Antibody Fv against Vibrio acyl carrier protein: variant notes

The target is acyl carrier protein from Vibrio, a member of the family that carries growing acyl chains during fatty acid synthesis. The sequence used here may be only one domain of it. The binder is an antibody Fv, a heavy-chain variable domain (HC) paired with a light-chain variable domain (LC). Residues are numbered sequentially along each chain as shown, so the numbers do not follow a standard antibody scheme.

Target sequence: MDTKSTLLVILHHANEVTDHHLEGTFKLMKNAVQRVSSEEIDWHLMNGLSDEDILLLLLLHDTDLSVQYRPSHIEEMVRFIVELGNSYQLGPKTYTLH

Starting binder, HC then LC: VH: QVQLVQSGAEVKKPGSSVKVSCKASGYNILYNLTHWVRQAPGQGLEWMGVILPLFNKKDYNQRFKGRVTITADESTSTAYMELSSLRSEDTAVYYCARSTVVGIPLDYWGQGTLVTVSS VL: DIVMTQTPLSLSVTPGQPASISCRSSRSLVYSSGNSLLHWYLQKPGQSPQLLIYKASNQFIGVPDRFSGSGSGTDFTLKISRVEAEDVGVYYCSQSMEHPLTFGQGTKLEIK

Here is the predicted structure of the unmutated complex.
């Protein structure tokens, strides 16, 4: 499963776990992920980053999210989403917030 | 308004080091790429390296054989390039330039810093 | 390293006339999206480089419509439909397909 598909699954599961109470927020995040082409990321530099780190970068650069959330809140949201994803066994990847 | 402002010109002796600063405004350097590119007098452009400060990810042009060190300080919104073991052929204008993680070109450039290496 | 080759290296143009600069890469610059990671810069006398065209054909913000880029893969062209005095300087093509980023030799445009 490619990175984009993995991120969309993580976001879907987080929305399910929250009983859709944050559906508007997850819709914004889903749209941000869907806008990105993998080729417009400098993959030479990004080698070794987790899907979570890539999600964070994508969300930090998204205009719609930056209108509504400060960068520190986006960082916290990514960590929260990863913790929720672990409860759904999204695969072998784990998130480590630094 | 995106702006990159570099430190002033320097005159150095062979064998010494130089550290050039690049202060960014209008965007957060933590989340963006800062590149260093140099231009010897009357010559073209040569890429030196890049940093993404958020994850301390760096890559360097191997032509410099480990003489280049690129760093960033988020608290001052400033990137740095240090070139050691200077030679006369390192005489050049040194530029910092930005790209985003998405989109990729060097869209905004600093004004350049002349480094002259002479005995 | 990807070698970028520009032709001509010098160009003298009468104001109001078109100009064309060619750039060739030693390897394909087409990425999986179909975009070519080829960019054009202008360095005016005494100034730092400025972005004109990114990903072969996209005009950067504030760039006049008389500048256009075309091509794909290994063969690219920058065109100026009507050269003006402010267009004087050195034009560089560059690739961002891989590190190190590399530039063409430059094409000096002069008004005659």
């Amino acid at each position: 499963m490619d990175t984009k598909s993995t991120l969309l699954v993580i976001l879907h599961h987080a929305n399910e776990v929250t009983d859709h109470h944050l559906e508007g927020t997850f819709k914004l995040m889903k749209n941000a992920v869907q806008r990105v082409s993998s080729e417009e990321i400098d993959w030479h530099l990004m080698n070794g980053l987790s899907d979570e780190d890539i999600l964070l970068l994508l969300l930090l650069h998204d205009t719609d999210l930056s209108v509504q959330y400060r960068p520190s809140h986006i960082e916290e949201m990514v960590r929260f989403i990863v913790e929720l994803g672990n409860s759904y066994q999204l695969g072998p990847k784990t998130y480590t917030l630094h | 308004q995106v702006q990159l402002v570099q430190s002033g010109a320097e005159v150095k002796k062979p064998g010494s080091s130089v550290k050039v600063s690049c202060k960014a405004s209008g965007y957060n350097i933590l989340y963006n790429l800062t590149h260093w590119v140099r231009q010897a007098p009357g010559q073209g452009l040569e890429w030196m390296g890049v940093i993404l400060p958020l994850f301390n990810k760096k890559d360097y042009n191997q032509r410099f054989k480990g003489r280049v060190t690129i760093t960033a300080d988020e608290s001052t919104s400033t990137a740095y390039m240090e070139l050691s073991s200077l030679r006369s052929e390192d005489t050049a204008v040194y530029y910092c330039a930005r790209s985003t993680v998405v989109g990729i070109p060097l869209d905004y450039w600093g004004q350049g810093t002349l480094v002259t290496v002479s005995s | 390293d990807i070698v970028m080759t520009q032709t001509p290296l010098s160009l003298s143009v009468t104001p109001g006339q078109p100009a064309s600069i060619s750039c060739r890469s030693s390897r394909s610059l087409v990425y999986s999206s179909g975009n070519s990671l080829l960019h054009w810069y202008l360095q005016k006398p005494g100034q730092s480089p400025q972005l004109l065209i990114y990903k072969a054909s996209n005009q950067f913000i504030g760039v006049p419509d008389r500048f256009s880029g075309s091509g794909s893969g290994t063969d690219f062209t920058l065109k100026i439909s009507r050269v003006e005095a402010e267009d004087v300087g050195v034009y560089y093509c560059s690739q961002s397909m891989e590190h190190p980023l590399t530039f063409g030799q430059g094409t000096k445009l002069e008004i005659k």

The site on the target has two characters. One part is greasy and largely helical: Leu45, Met46, Leu56, Leu57, Leu58 and Leu60, with Leu49 in a neighbouring loop. The other is polar and mostly acidic: Glu39, Glu40 and Asp42 in a loop, with His44 close by and Asp53 and His61 beside the leucines. In the starting model, the HC covers most of the greasy part through Leu33, Val50, Leu52, Leu54, Phe55 and Val101, while the LC faces the acidic loop, where its Lys55 forms a salt bridge with target Glu40.

Every effect on binding described here, like every structure, comes out of a prediction model; none has been measured at the bench. Each variant is compared with the incumbent, the best design so far, and replaces it only when it is predicted to bind better.

1. On the matter of LC p.Ser33Asn, binding is predicted to improve, and the variant becomes the incumbent. Position 33 is in CDR-L1, above the acidic loop. The original serine is small and only rests against target Glu39. In the model, the asparagine side chain hydrogen-bonds to the backbone of target Ser38 and to Glu40, and also lies against Ser38. Nearby, LC Tyr31 gains a hydrogen bond to target Trp43, and LC Asn35 and Leu37 come into contact with Glu40. A likely reason is that the longer, still uncharged polar side chain reaches partners that serine cannot.

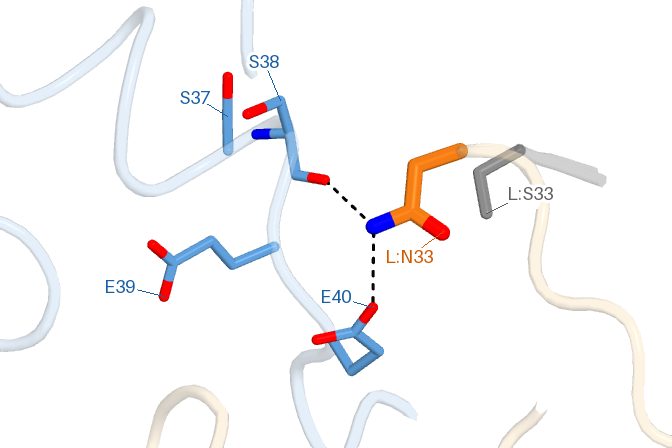
LC p.Ser33Asn, with the old side chain in gray, the new one in orange and target residues Ser37, Ser38, Glu39 and Glu40 in blue. In every panel, a dashed line is a polar contact in that particular model; the text goes by what most predictions agree on, which may be fewer bonds.

2. The HC p.Ile104Leu variant shows essentially unchanged predicted binding, so the incumbent stays. Position 104 is in CDR-H3. Neither the isoleucine nor the leucine makes a steady contact with the target here. The two side chains are equally greasy and equal in size, differing only in where they branch, which fits the flat result.

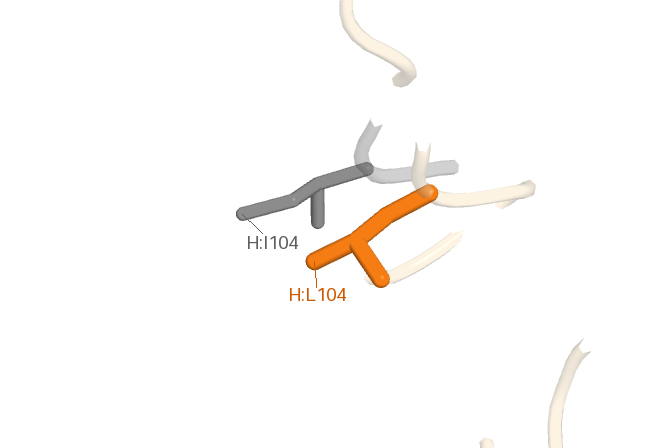
HC p.Ile104Leu, with no target residue close enough to be drawn.

3. Seemingly, the affinity of the variant combining HC p.Leu33Ile, HC p.Val101Ile and LC p.Asn33Lys for the target, compared with that of the incumbent, is far lower in the prediction. The incumbent is kept. Before the change, HC Leu33 in CDR-H1 touches target Leu45, HC Val101 in CDR-H3 sits against Met46, Leu57 and His61, and LC Asn33 makes the Ser38 and Glu40 contacts described above. For the triple variant, the model does not settle on a trustworthy placement, so no new contacts can be read. The cause stays open, and none of the three mutations can be singled out.

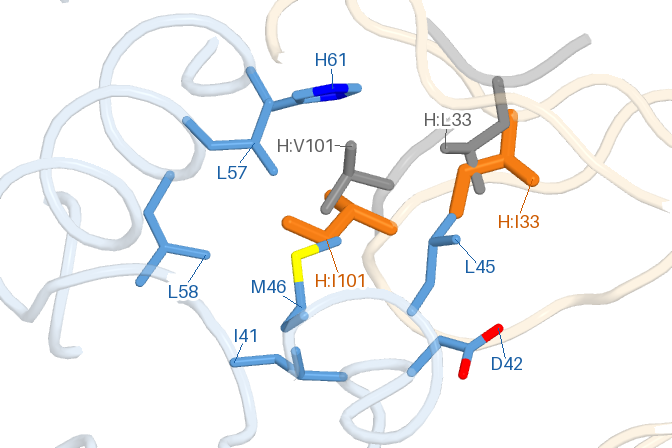
HC p.Val101Ile and HC p.Leu33Ile, with target residues Ile41, Asp42, Leu45, Met46, Leu57, Leu58 and His61.

4. Consider HC p.Tyr31Asn, HC p.Val101Ile and LC p.Tyr31Val together. Relative to the incumbent, the predicted affinity of this binder for the target is raised, and the variant takes over as the incumbent. HC Tyr31, in CDR-H1, had touched target Leu60 and Pro71 and hydrogen-bonded to His61 and Glu75; its asparagine replacement keeps only the Leu60 contact. HC Ile101 still covers Met46 and Leu57 and now meets Leu58, though the His61 contact is gone. LC Tyr31, in CDR-L1, had engaged Glu40 and Trp43, whereas the valine rests on Glu39. LC Asn33 also loses its hydrogen bond to the Ser38 backbone. On balance contacts are lost, so they do not explain the gain, and the credit cannot be divided among the three.

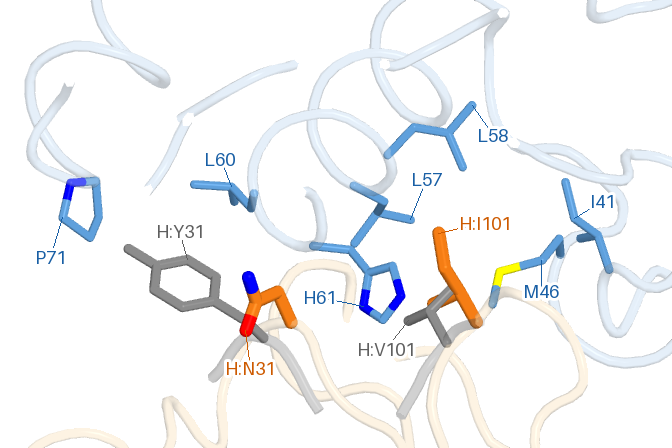
HC p.Val101Ile and HC p.Tyr31Asn, with target residues Ile41, Met46, Leu57, Leu58, Leu60, His61 and Pro71.

5. What HC p.Lys57Ser does to predicted binding is weaken it severely, and the incumbent stays. Lys57, in CDR-H2, lies along target Leu45 and Leu49 and hydrogen-bonds to the backbone of Asn47. The serine still touches Leu45 and hydrogen-bonds to its backbone, but Leu49 and Asn47 are lost. On the LC side, Asn33 gains a hydrogen bond to Ser37 while Glu98 lets go of His44. The probable reason is size: serine is too short to span the stretch that lysine covers.

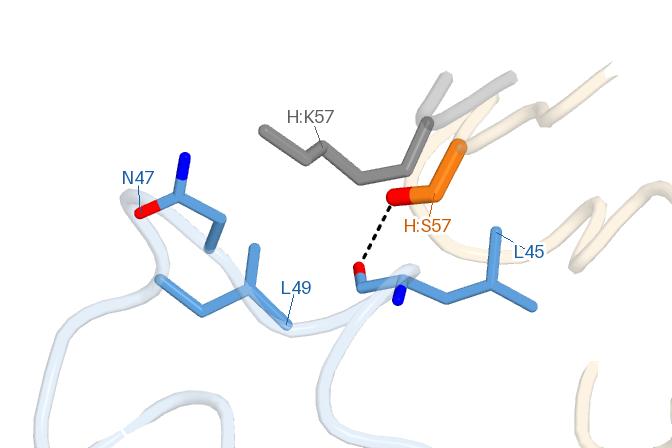
HC p.Lys57Ser, with target residues Leu45, Asn47 and Leu49.

6. On the matter of HC p.Val102Pro, binding is predicted to suffer, and the incumbent stays. Position 102 is in CDR-H3, and both the valine and the proline sit against target Val36 and His61. The differences lie elsewhere: HC Lys57 loses its contact with Leu45, LC Asn33 its hydrogen bond to Glu40, and LC Glu98 its contact with His44. The local contacts therefore do not explain the drop, although the scattered losses are consistent with a less well-seated binder.

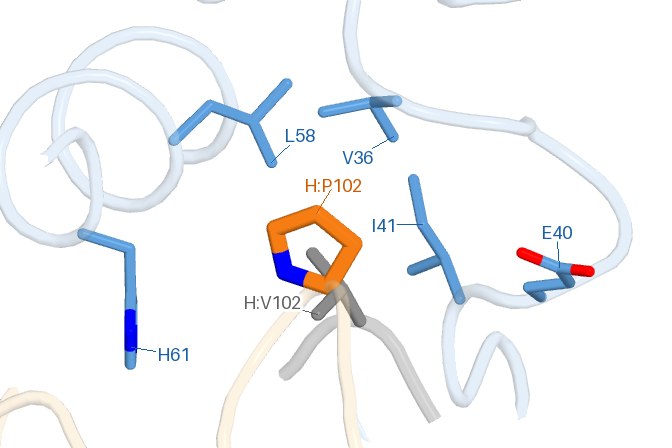
HC p.Val102Pro, with target residues Val36, Glu40, Ile41, Leu58 and His61.

7. The HC p.Phe55His variant shows poorer predicted binding, and the incumbent stays. Phe55, in CDR-H2, lies against target Leu49, Asp53 and Leu57. The histidine keeps Leu49 and swaps its contact with Asp53 for a hydrogen bond, but loses Leu57. HC Leu52 also loses Met46, and LC Lys55 and Glu98 lose contacts with Glu40 and His44, while LC Ser32 and Asn33 pick up some with Ser37 and Glu39. It seems that a smaller, more polar ring suits this leucine-rich patch less well, and that the new hydrogen bond does not make up for it.

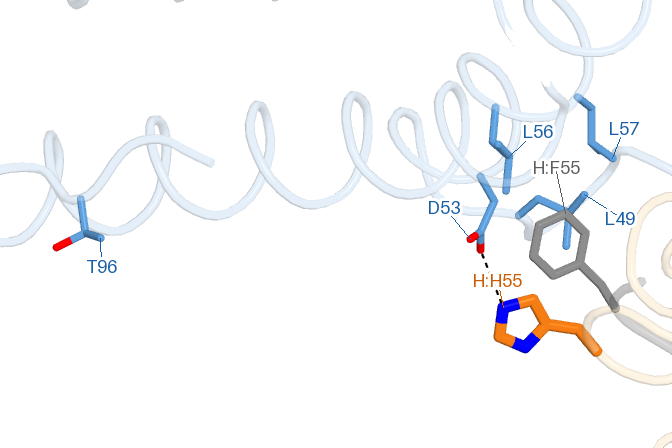
HC p.Phe55His, with target residues Leu49, Asp53, Leu56, Leu57 and Thr96.

8. Seemingly, the HC p.Ile104Leu variant's affinity for the target, compared with that of the incumbent, is higher by prediction, and it becomes the new incumbent. This same mutation made no difference in variant 2, but the surrounding binder has since changed at HC 31, HC 101 and LC 31. Isoleucine still makes no steady contact, whereas leucine now rests against target Asp42. LC Glu98 loses His44 in exchange. The added contact may account for the gain, and the effect evidently depends on the background.

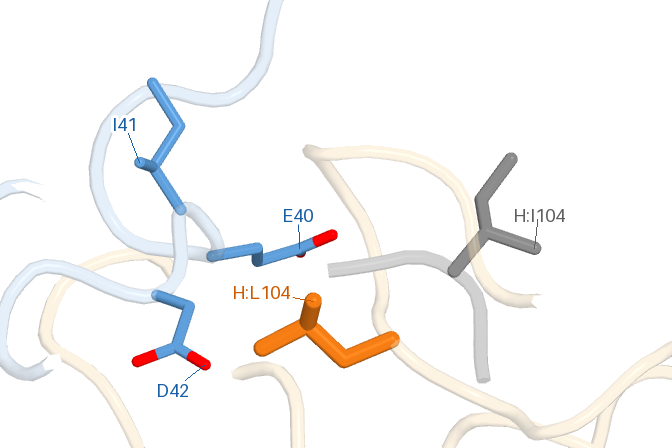
HC p.Ile104Leu in the later background, with target residues Glu40, Ile41 and Asp42.

9. Consider HC p.Pro53Leu. Relative to the incumbent, the predicted affinity of this binder for the target is lowered, and the incumbent stays. Position 53 is in CDR-H2, between the contact residues Leu52 and Leu54, yet neither the proline nor the leucine steadily touches the target. The contacts offer no explanation.

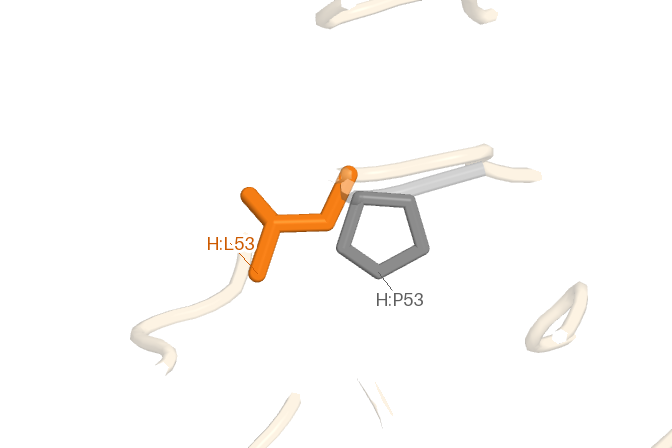
HC p.Pro53Leu, with no target residue close enough to be drawn.

10. What HC p.Asn28Val, HC p.Leu33Val and LC p.Asn33Asp together do to predicted binding is weaken it greatly, and the incumbent stays. HC position 28, in CDR-H1, has no steady contact before or after. HC Val33 keeps the contact with target Leu45. At LC 33, asparagine's hydrogen bond to Glu40 gives way to an aspartate, which places one negative charge near another. LC Asn35 also loses its hydrogen bond to Glu40, while LC Ser32 gains one to Glu39. Charge repulsion is a plausible contributor, but the three mutations are not separated.

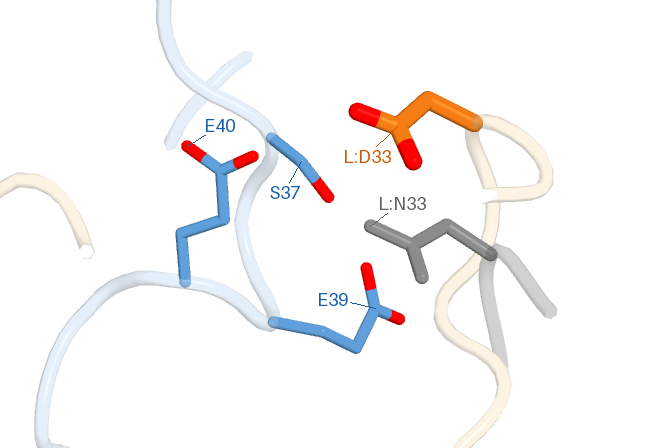
LC p.Asn33Asp, with target residues Ser37, Glu39 and Glu40.

11. On the matter of HC p.Thr100Asn, binding is predicted to suffer badly, and the incumbent stays. Thr100, in CDR-H3, sits snugly against target His61, and the asparagine only grazes it. The backbone of HC Asn31 gains a hydrogen bond to His61, and LC Ser32 gains one to Glu39. The weakened contact points the right way, but it seems too small to explain so large a loss.

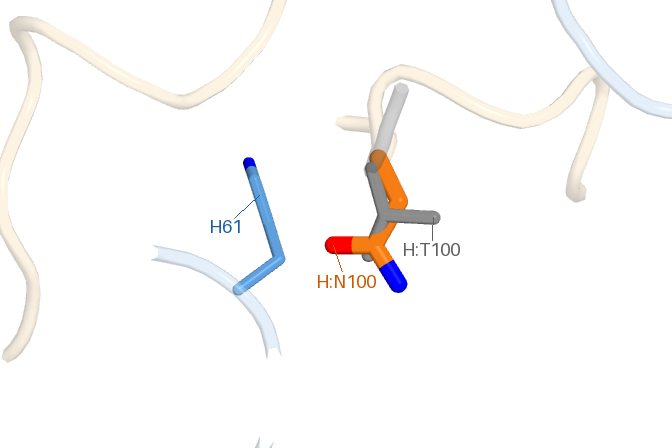
HC p.Thr100Asn, with target residue His61.

12. The LC p.Leu37Asn variant shows far poorer predicted binding, and the incumbent stays. Leu37, in CDR-L1, lies against target Glu40. The asparagine gives up that contact and hydrogen-bonds to the backbone of Glu39 instead, while LC Asn33 moves against Ser37. The inference is that greasy bulk matters at this position, and that a polar side chain does not replace it even with a new hydrogen bond.

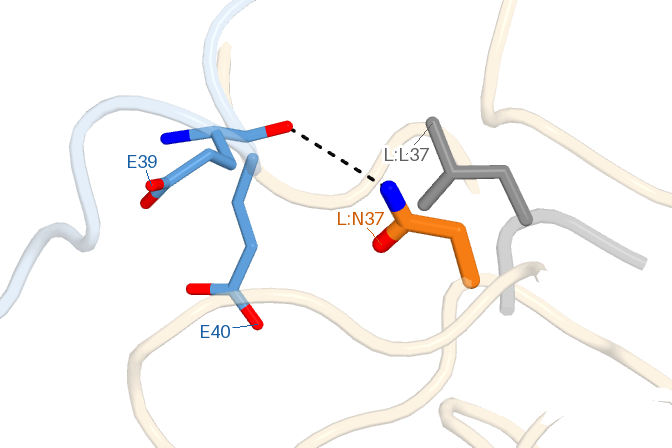
LC p.Leu37Asn, with target residues Glu39 and Glu40.

13. Seemingly, the HC p.Gly103Ser variant's affinity for the target, compared with that of the incumbent, is lower in the model, and the incumbent stays. Gly103, in CDR-H3, has no side chain and pairs with target Glu40 through a hydrogen bond between the two backbones. With serine that bond disappears and nothing steady replaces it, although LC Ser32 gains a hydrogen bond to Glu39. Even a small added side chain may be too much here.

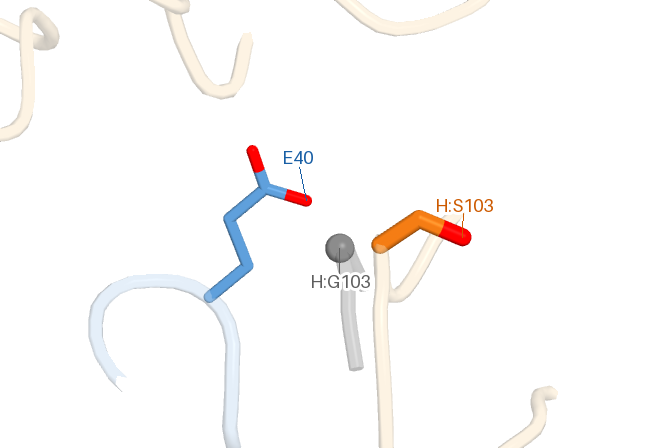
HC p.Gly103Ser, with target residue Glu40.

14. Consider HC p.Pro105Gln. Relative to the incumbent, the predicted affinity of this binder for the target is raised, and the variant becomes the incumbent. Position 105 is in CDR-H3, just after the residues that touch the target. Neither the proline nor the glutamine makes a steady contact, so the contacts leave the gain unexplained.

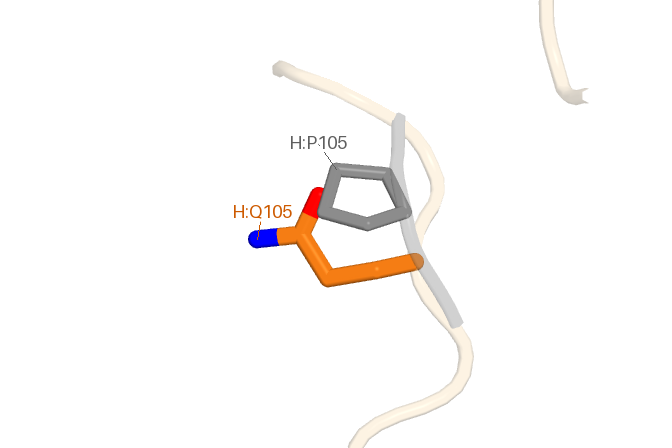
HC p.Pro105Gln, with no target residue close enough to be drawn.

15. What HC p.Leu106Phe, LC p.Asn58Asp and LC p.Leu101Phe together do to predicted binding is strengthen it, and the variant becomes the incumbent. HC 106 is in CDR-H3 and LC 58 in CDR-L2; neither touches the target steadily before or after. In CDR-L3, LC Leu101 has no steady contact, and the larger phenylalanine just reaches target Asp42. That slight touch is the only visible change, so the reason is uncertain and the credit stays shared.

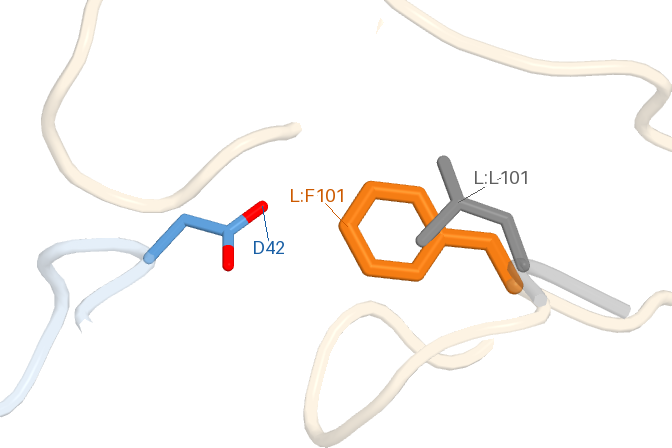
LC p.Leu101Phe, with target residue Asp42.

This last variant is the best design overall, and it is predicted to bind far better than the starting binder. It carries HC p.Tyr31Asn, p.Val101Ile, p.Ile104Leu, p.Pro105Gln and p.Leu106Phe, with LC p.Tyr31Val, p.Ser33Asn, p.Asn58Asp and p.Leu101Phe.

Final binder, HC then LC: VH: QVQLVQSGAEVKKPGSSVKVSCKASGYNILNNLTHWVRQAPGQGLEWMGVILPLFNKKDYNQRFKGRVTITADESTSTAYMELSSLRSEDTAVYYCARSTIVGLQFDYWGQGTLVTVSS VL: DIVMTQTPLSLSVTPGQPASISCRSSRSLVVSNGNSLLHWYLQKPGQSPQLLIYKASDQFIGVPDRFSGSGSGTDFTLKISRVEAEDVGVYYCSQSMEHPFTFGQGTKLEIK

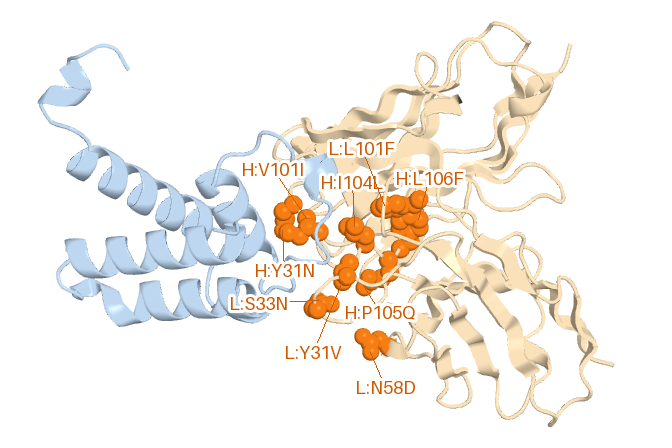
The whole final complex, with the target in pale blue, the binder in pale orange and the side chains that differ from the start as orange spheres.

What this target wants from a binder

For the greasy patch, the predictions favor apolar side chains from the HC. Phe55 is the best supported, since histidine costs binding there. Leu33, Val50, Leu52, Leu54 and Ile101 also cover the patch, but none was tested alone. Isoleucine and valine at HC 33 appear only within combinations that fared much worse, and isoleucine at HC 101 appears in one poor combination and one good one. HC Lys57 needs its length, and serine is a poor substitute.

Around His61 and the acidic loop, the predictions favor keeping HC Thr100, Val102 and Gly103 over the replacements tried. Leucine at HC 104 helps only in the later background.

Facing Glu39 and Glu40, the LC does best with an uncharged polar side chain at position 33, where asparagine beats serine, and a greasy one at position 37. Aspartate at LC 33 is best avoided beside Glu40, though it was tried only in company, as was lysine. LC Lys55 supplies a fitting positive charge, but it was never varied.

Finally, residues that do not touch the target still count. HC Pro53 is better kept, and glutamine at HC 105 is favored, for reasons the contacts do not show.